Designing a minibinder against a bacterial hydrogenase maturation protease

This site on a bacterial hydrogenase maturation protease posed a mixed chemical problem. A cluster of aspartates lay beside exposed leucines and a methionine, and while covering nonpolar surface is generally favorable, stripping water from charged groups is costly.

Target sequence: MVRVIGVGNPDREDDAAGIEAVRRLAAHGHPGVEARVCRPDPDDLLTAMMGAARVIVVDAMAAGTDPGTVVRIDATAAPVPAELFRGSTHGLGVAEAVELARHLGVMPRSLVIYGIEGRNYRFGKPLSRDVSFAVEQVVDRIEHEAAEAA

Starting binder, 91 residues: QDDAADADDEEEEKRRKKLKELFKKVKDKAEKYLEENREEGDDDGEDEELEELEQLFERVINSPESDIEDLLKFLRMFIKMKYKREERARR

The predicted pose of the binder on its target:
Amino acid sequence: MVRVIGVGNPDREDDAAGIEAVRRLAAHGHPGVEARVCRPDPDDLLTAMMGAARVIVVDAMAAGTDPGTVVRIDATAAPVPAELFRGSTHGLGVAEAVELARHLGVMPRSLVIYGIEGRNYRFGKPLSRDVSFAVEQVVDRIEHEAAEAA
Amino acid sequence: QDDAADADDEEEEKRRKKLKELFKKVKDKAEKYLEENREEGDDDGEDEELEELEQLFERVINSPESDIEDLLKFLRMFIKMKYKREERARR
Repeated sequence: MVRVIGVGNPDREDDAAGIEAVRRLAAHGHPGVEARVCRPDPDDLLTAMMGAARVIVVDAMAAGTDPGTVVRIDATAAPVPAELFRGSTHGLGVAEAVELARHLGVMPRSLVIYGIEGRNYRFGKPLSRDVSFAVEQVVDRIEHEAAEAA
Repeated sequence: QDDAADADDEEEEKRRKKLKELFKKVKDKAEKYLEENREEGDDDGEDEELEELEQLFERVINSPESDIEDLLKFLRMFIKMKYKREERARR
């Protein structure tokens, strides 16, 4: 069983890449996946990670790379580069929440972060083509990883 | 040159600073959580946990140089109680 946490604000376009990944995972219904959405506040993210041994976080990143770029970070024993997520409107962000989990002693046994680069300049539009394809790749990869650890 | 002890102290101070920054960011949420859950406490076990959380909160806000252990206990307890409440709501 792996818990997948999609981080973001559901009303924003490419900022919703993590939420869209979780929505697709939930629709697939893979028995090894528990999919959840989470606002980007640090206490909410810490709360969402509680009680799970294996956690995958999916969030939009703003690293200045091409839209649709995917980064996978094993955050279990190493810091998450905060600059990858600093461009989000979230305040603390995923990297800081992970370090707080470490300081508080509430880290899961395994923690992976998927970052998906993307921005959209128009409100109310669906995810861009490149970001939608990246979400599909991340979903497929997560389901593969969930099946391997069973 | 024997700077190993100074490096450990500096790292510990960085951790304290980050935990204090987290507390500042969640302070208003914690006050709201305590207010809302005081009205909903039906379980004696939950009432005791809420009372302990409130006492920890008060110690942390009333001490400008609060004990890091009280801060850690408060933050851990706040997150765990929030998790328990959210899991109950999912049922």

All structures and binding effects described here were computed, and none was measured. Each trial altered the parent sequence, meaning the best binder so far, and mutations were carried forward only where stated.

Trial 1 made K82L and R90L in helix 3. Lys82 had formed salt bridges with target Asp43 and Asp44 and touched Thr47, while Arg90 lay against target Arg36. The pair was predicted to weaken binding greatly. The variant could not be placed reliably, suggesting that losing the salt bridges outweighed any relief of repulsion between the arginines.

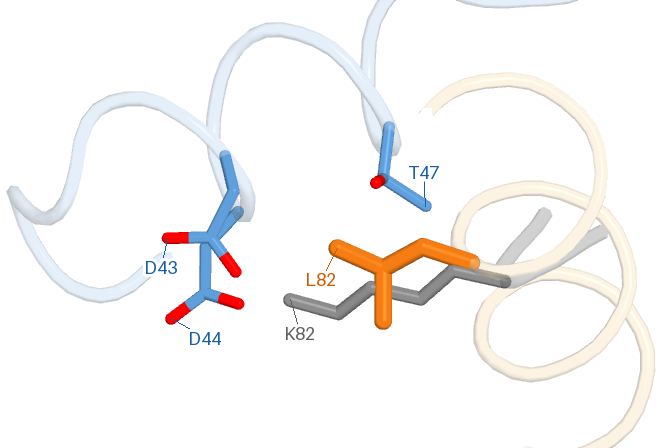
K82L overlaid on the parent pose, with the old side chain gray, the new one orange, and target Asp43, Asp44 and Thr47 blue. In every panel, a dashed line is a polar contact in that particular model; a bond that most other predictions lack is treated as absent in the text.

Trial 2 made K18I and V26I in helix 1, where Lys18 grazed target Leu100 and Val26 met target Asp43. Calculations indicated a roughly neutral effect on complex formation. Ile18 rested against target Leu100 and His103, and Ile26 kept the valine's contact, so the added packing brought no evident benefit.

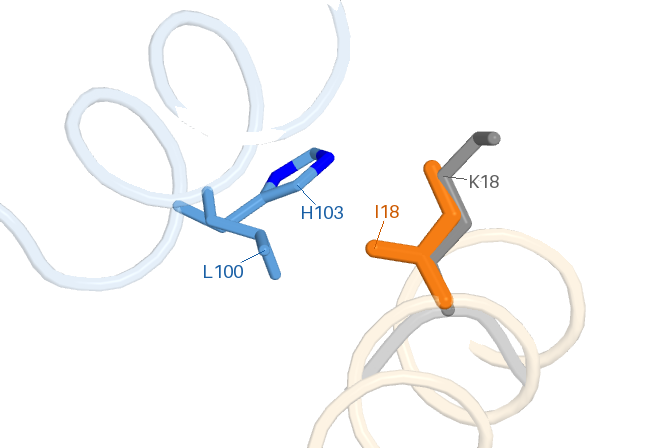
K18I beside target Leu100 and His103.

Trial 3 combined D2L, in a loop without lasting target contact, with R15S in helix 1, where arginine leaned on target His103. Predicted affinity fell sharply. No dependable pose emerged, and losing the arginine's contact seemed the likelier cause.

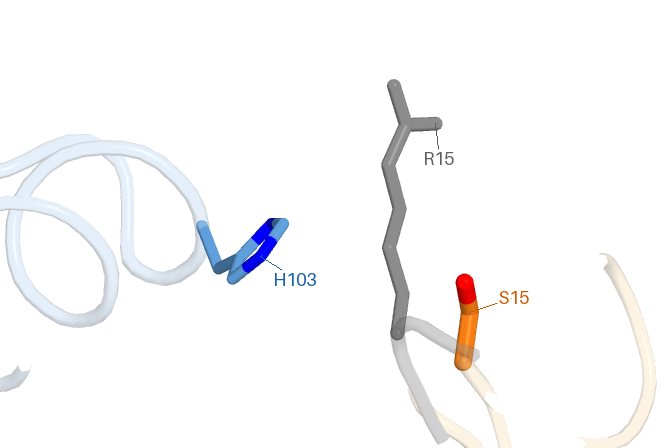
R15S overlaid on the parent pose, near target His103.

Trial 4 made K29E and I79R. Lys29 had paired with target Asp41, Asp43 and Asp44, and Ile79 had touched target Asp43, Leu46 and Met50. Computed binding moved steeply downward, leaving no convincing complex. Either mutation could have been responsible, since one put an acid among acids and the other a charge against nonpolar surface.

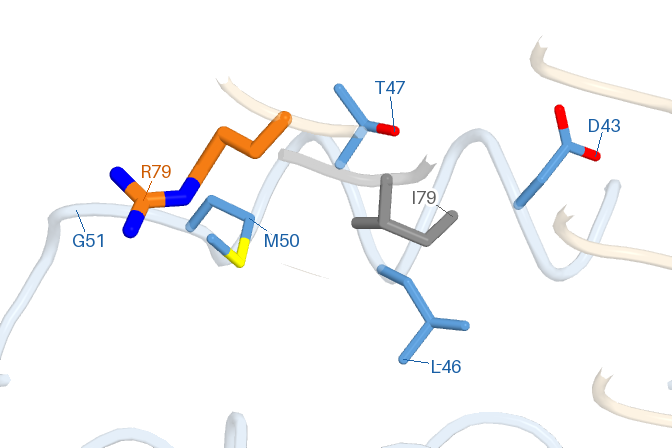
I79R overlaid on the parent pose, near target Asp43, Leu46 and Met50.

Trial 5 paired K29R, facing the same aspartates, with L75H, where leucine touched target Leu104. The variant was predicted to bind more loosely. Arg29 kept the salt bridges and His75 still met target Leu104, but Ile79 and Lys80 left target Met50. Polar histidine may have suited this leucine contact poorly.

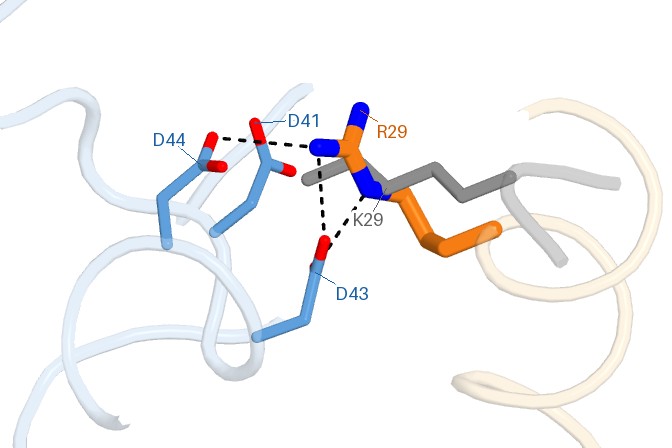
K29R near target Asp41, Asp43 and Asp44, with the old binder overlaid on the new pose.

Trial 6 made L22F and K82R. Leu22 had touched target Pro42 and Leu100, and Lys82 had bridged target Asp43 and Asp44. Modelled binding improved, and this became the parent sequence. Phe22 additionally reached target Asp43 and Leu46, while Arg82 kept the salt bridges. The larger ring plausibly filled the interface better, although neither mutation was tested alone.

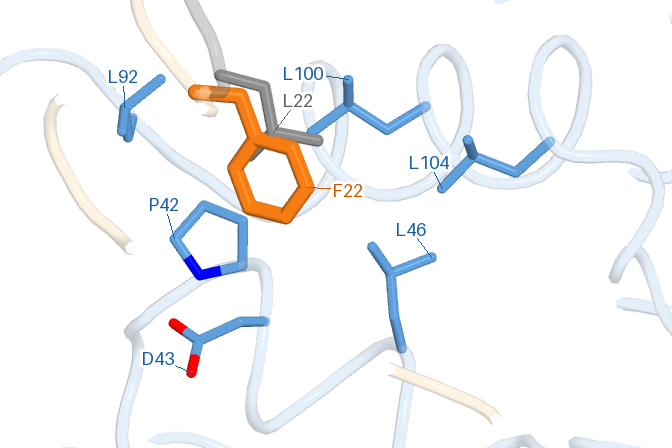
L22F among target Pro42, Asp43, Leu46 and Leu100.

Trial 7 made K24Y and K25Y in helix 1. Lys24 had no stable target partner, and Lys25 touched target Leu92. The pair was predicted to strengthen binding and entered the parent sequence. Tyr25 hydrogen-bonded to target Asp41 and covered Pro42 and Leu92, although Lys29 lost target Asp44. Tyr24 stayed unengaged, making Tyr25 the likelier contributor.

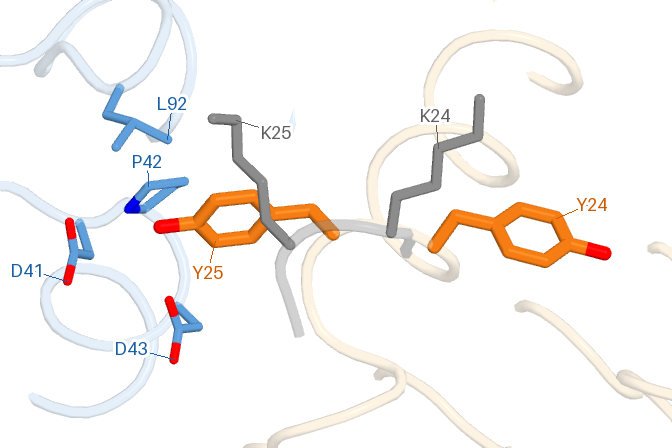
K25Y and K24Y with target Asp41, Pro42 and Leu92.

Trial 8 made L75F and E86R in helix 3, where Leu75 met target Leu104 and Glu86 brushed target Thr47. Calculations indicated that these strongly disfavored complex formation. Phe75 added target Leu100 and Arg86 paired with target Asp44, but Arg15, Phe22 and Val26 lost contacts. Extra bulk may have displaced helix 1.

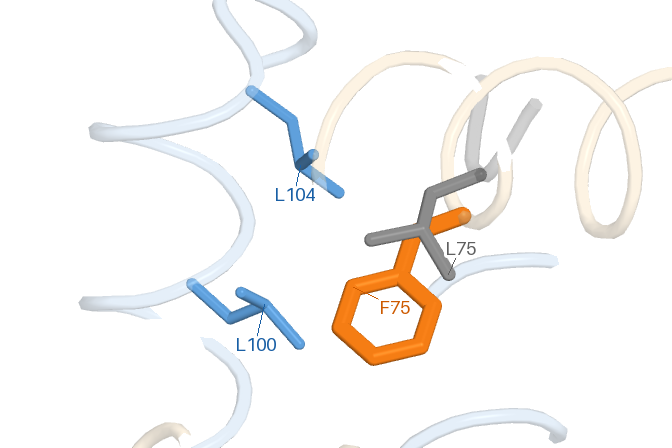
L75F beside target Leu100 and Leu104.

Trial 9 made Y83L and E87Y. Tyr83 had covered target Met50 and Gly51, and Glu87 had formed a salt bridge with target Arg36. Predicted affinity decreased greatly. The pose became uncertain, possibly because that charge pair was gone.

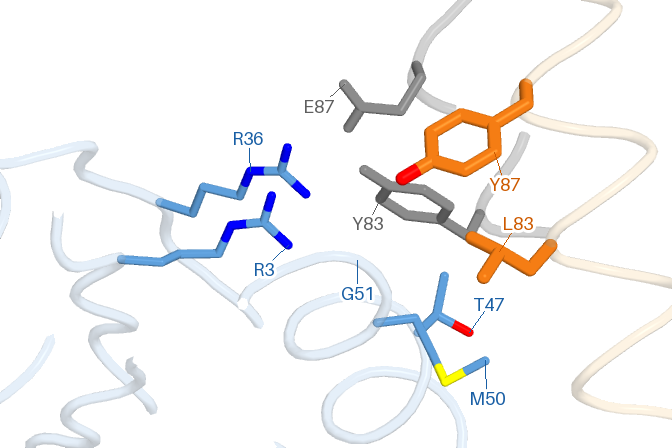
Y83L and E87Y with target Arg36, Met50 and Gly51.

Trial 10 combined L75F with R76M. Leu75 had touched target Leu104, while Arg76 hydrogen-bonded to that residue's backbone and met target Val106. Computed binding went far downward. Phe75 now lay against target Pro42, Asp43, Leu46 and Leu100, and Met76 against target Met50, Leu104 and Val106. Phe22 lost contacts, suggesting competition between the rings, and methionine's side chain could not replace the hydrogen bond.

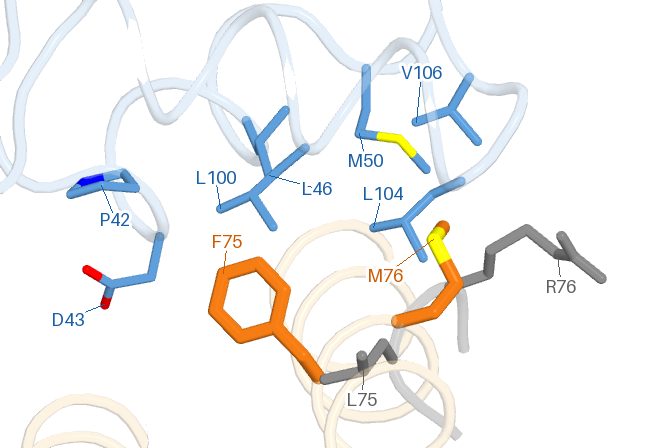
L75F and R76M with target Leu46, Met50, Leu100, Leu104 and Val106.

Trial 11 made I79L and Y83A. Ile79 had contacted target Asp43, Leu46 and Met50, and Tyr83 target Met50 and Gly51. The variant was predicted to bind more tightly and became the parent sequence. Leu79 kept target Leu46 and Met50, and Ala83 still touched that methionine, but Tyr25 lost its hydrogen bond. The contacts did not readily explain the gain.

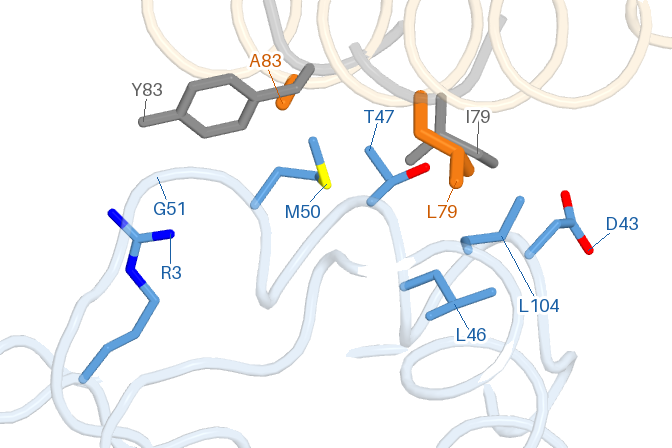
I79L and Y83A with target Asp43, Leu46, Met50 and Gly51.

Trial 12 made F22I and A83N. Phe22 had spanned target Asp43, Leu46 and Leu100, and Ala83 had met target Met50. Modelled binding worsened greatly, with no reliable placement. Isoleucine may have lacked the ring's reach, or asparagine may have been a poor neighbor for methionine.

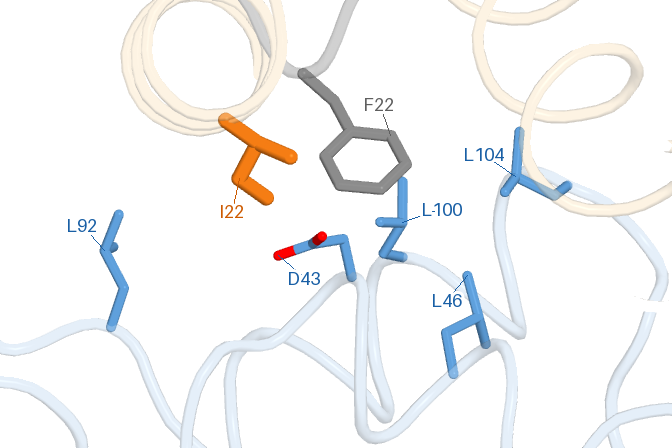
F22I among target Asp43, Leu46 and Leu100.

Trial 13 made K29R and N37E in helix 1. Lys29 had paired with target Asp41 and Asp43, while Asn37 lacked a regular target partner. The mutations were predicted to leave binding about unchanged. Arg29 kept those bridges, Glu37 stayed free, and Tyr25 regained its hydrogen bond. Either positive residue apparently served at position 29.

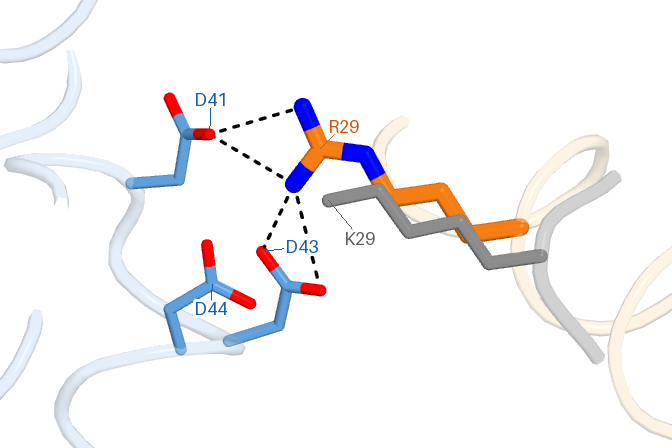
K29R beside target Asp41, Asp43 and Asp44.

Trial 14 made R15T and V26Y. Arg15 had hydrogen-bonded to the backbone of target His103, and Val26 had touched target Asp43. Calculations indicated that complex formation was strongly disfavored. Tyr26 hydrogen-bonded to that aspartate, but the binder shifted, with Thr15 scarcely reaching the histidine and Lys18 and Leu19 losing it. A missing anchor, a crowding tyrosine or both could explain this.

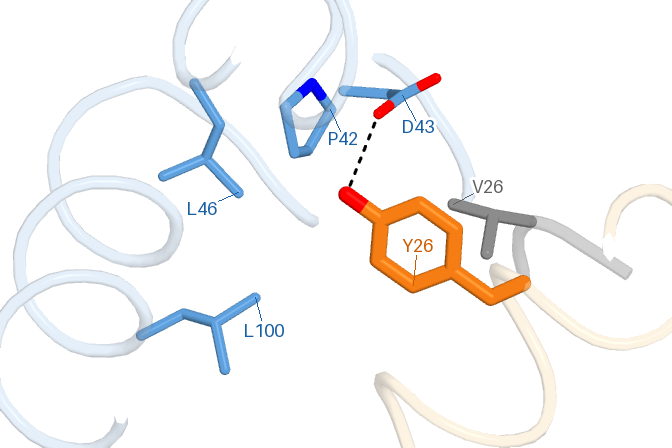
V26Y near target Pro42, Asp43, Leu46 and Leu100.

Trial 15 made D2L and D6A near the binder's amino terminus, where neither aspartate consistently touched the target. Predicted affinity was roughly maintained. The replacements also stayed clear, which strengthened the suspicion that R15S had caused the loss in trial 3.

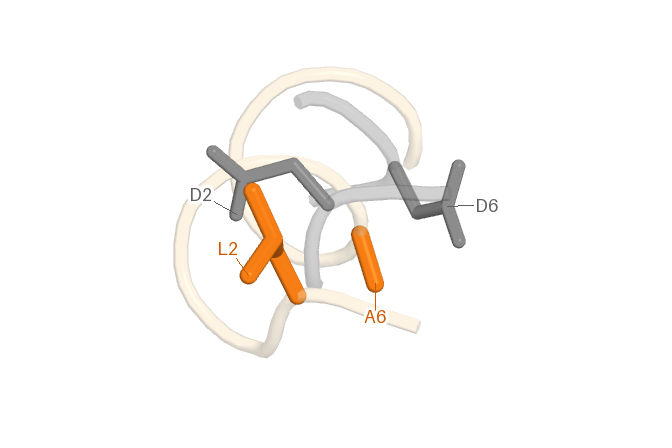
D2L and D6A, with no target residue near enough to draw.

Trial 16 made Y25F and K80R. Tyr25 had rested on target Pro42, and Lys80 had skimmed target Met50. Computed binding showed no clear movement. Phe25 kept the proline contact and Arg80 settled against the methionine, suggesting that the tyrosine hydroxyl was dispensable.

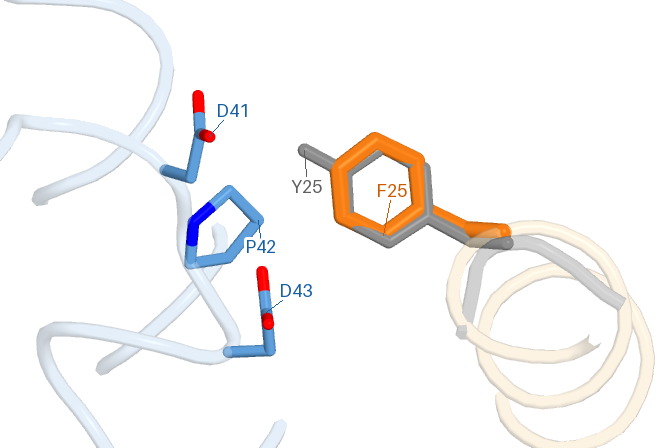
Y25F beside target Asp41, Pro42 and Asp43.

Trial 17 made F22Y and L79I. Phe22 had touched target Asp43, Leu46 and Leu100, and Leu79 target Leu46 and Met50. The variant was predicted to bind more loosely. Ile79 kept the leucine's partners, whereas Tyr22 hydrogen-bonded to the backbone of target Glu96 and retained only Leu100. Its hydroxyl may have drawn the ring out of place.

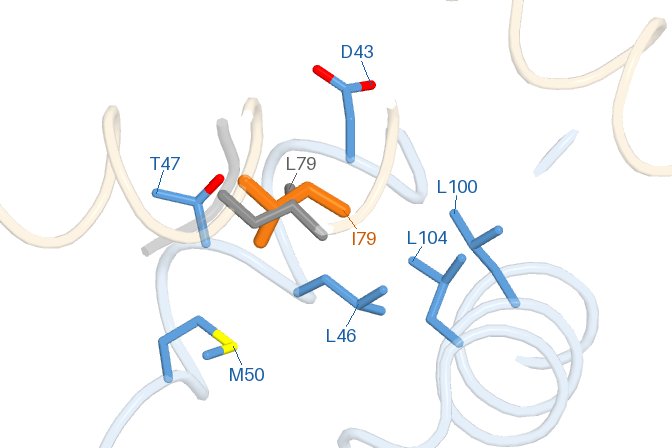
L79I near target Leu46 and Met50.

Trial 18 made L72F and L79F in helix 3. Leu72 had met target Leu104, and Leu79 target Leu46 and Met50. Modelled binding worsened greatly. Phe72 kept its partner, Phe79 traded target Met50 for Asp43, and Arg15, Lys18 and Leu19 lost contacts around target His103 and Leu104. The rings perhaps wedged helix 1 away.

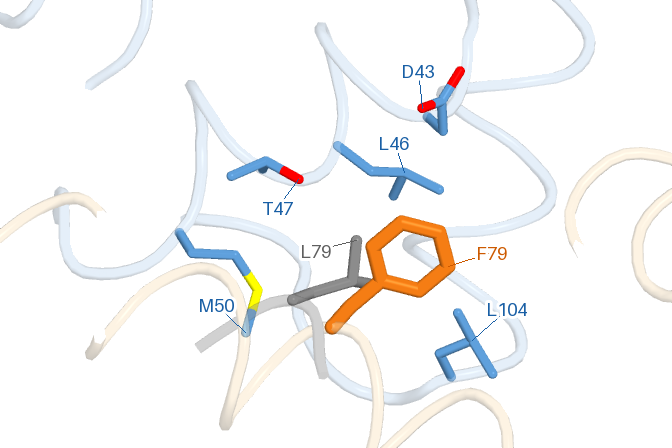
L79F near target Asp43, Leu46 and Met50.

The best design came from trial 11 and carried L22F, K24Y, K25Y, I79L, K82R and Y83A. It was predicted to bind far better than the starting binder, with a confidently modelled interface.

Final sequence: QDDAADADDEEEEKRRKKLKEFFYYVKDKAEKYLEENREEGDDDGEDEELEELEQLFERVINSPESDIEDLLKFLRMFLKMRAKREERARR

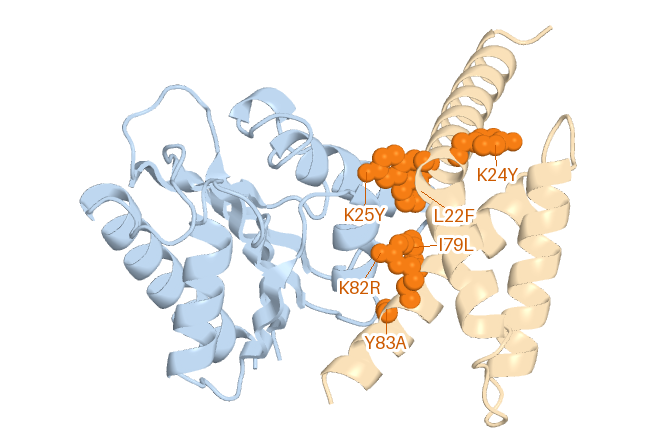
The final complex, with the target pale blue, the binder pale orange and the side chains that differ from the start as orange spheres.

The predictions favored a binder that met the target's aspartates with positive charge, using lysine or arginine at position 29 and arginine at 82. Beside these, they favored closely fitted nonpolar side chains: Phe22 against target Leu46 and Leu100, tyrosine or phenylalanine at 25 over target Pro42, Leu72 and Leu75 on target Leu104, and Leu79 with a small Ala83 at target Met50. Valine or isoleucine served at 26. At the edges, the preferred design kept Arg15 and Arg76 bonded to the target backbone and Glu87 paired with target Arg36.

The predictions disfavored variants that removed those charged anchors, put aromatic bulk at binder positions 26, 72, 75 or 79, replaced Phe22 with isoleucine or tyrosine, or introduced His75, Arg79 or Asn83 against the nonpolar patch. Because mutations came in pairs, these individual preferences remained inferences. New contacts repeatedly failed to improve predicted binding when helix 1 lost part of its hold on target His103.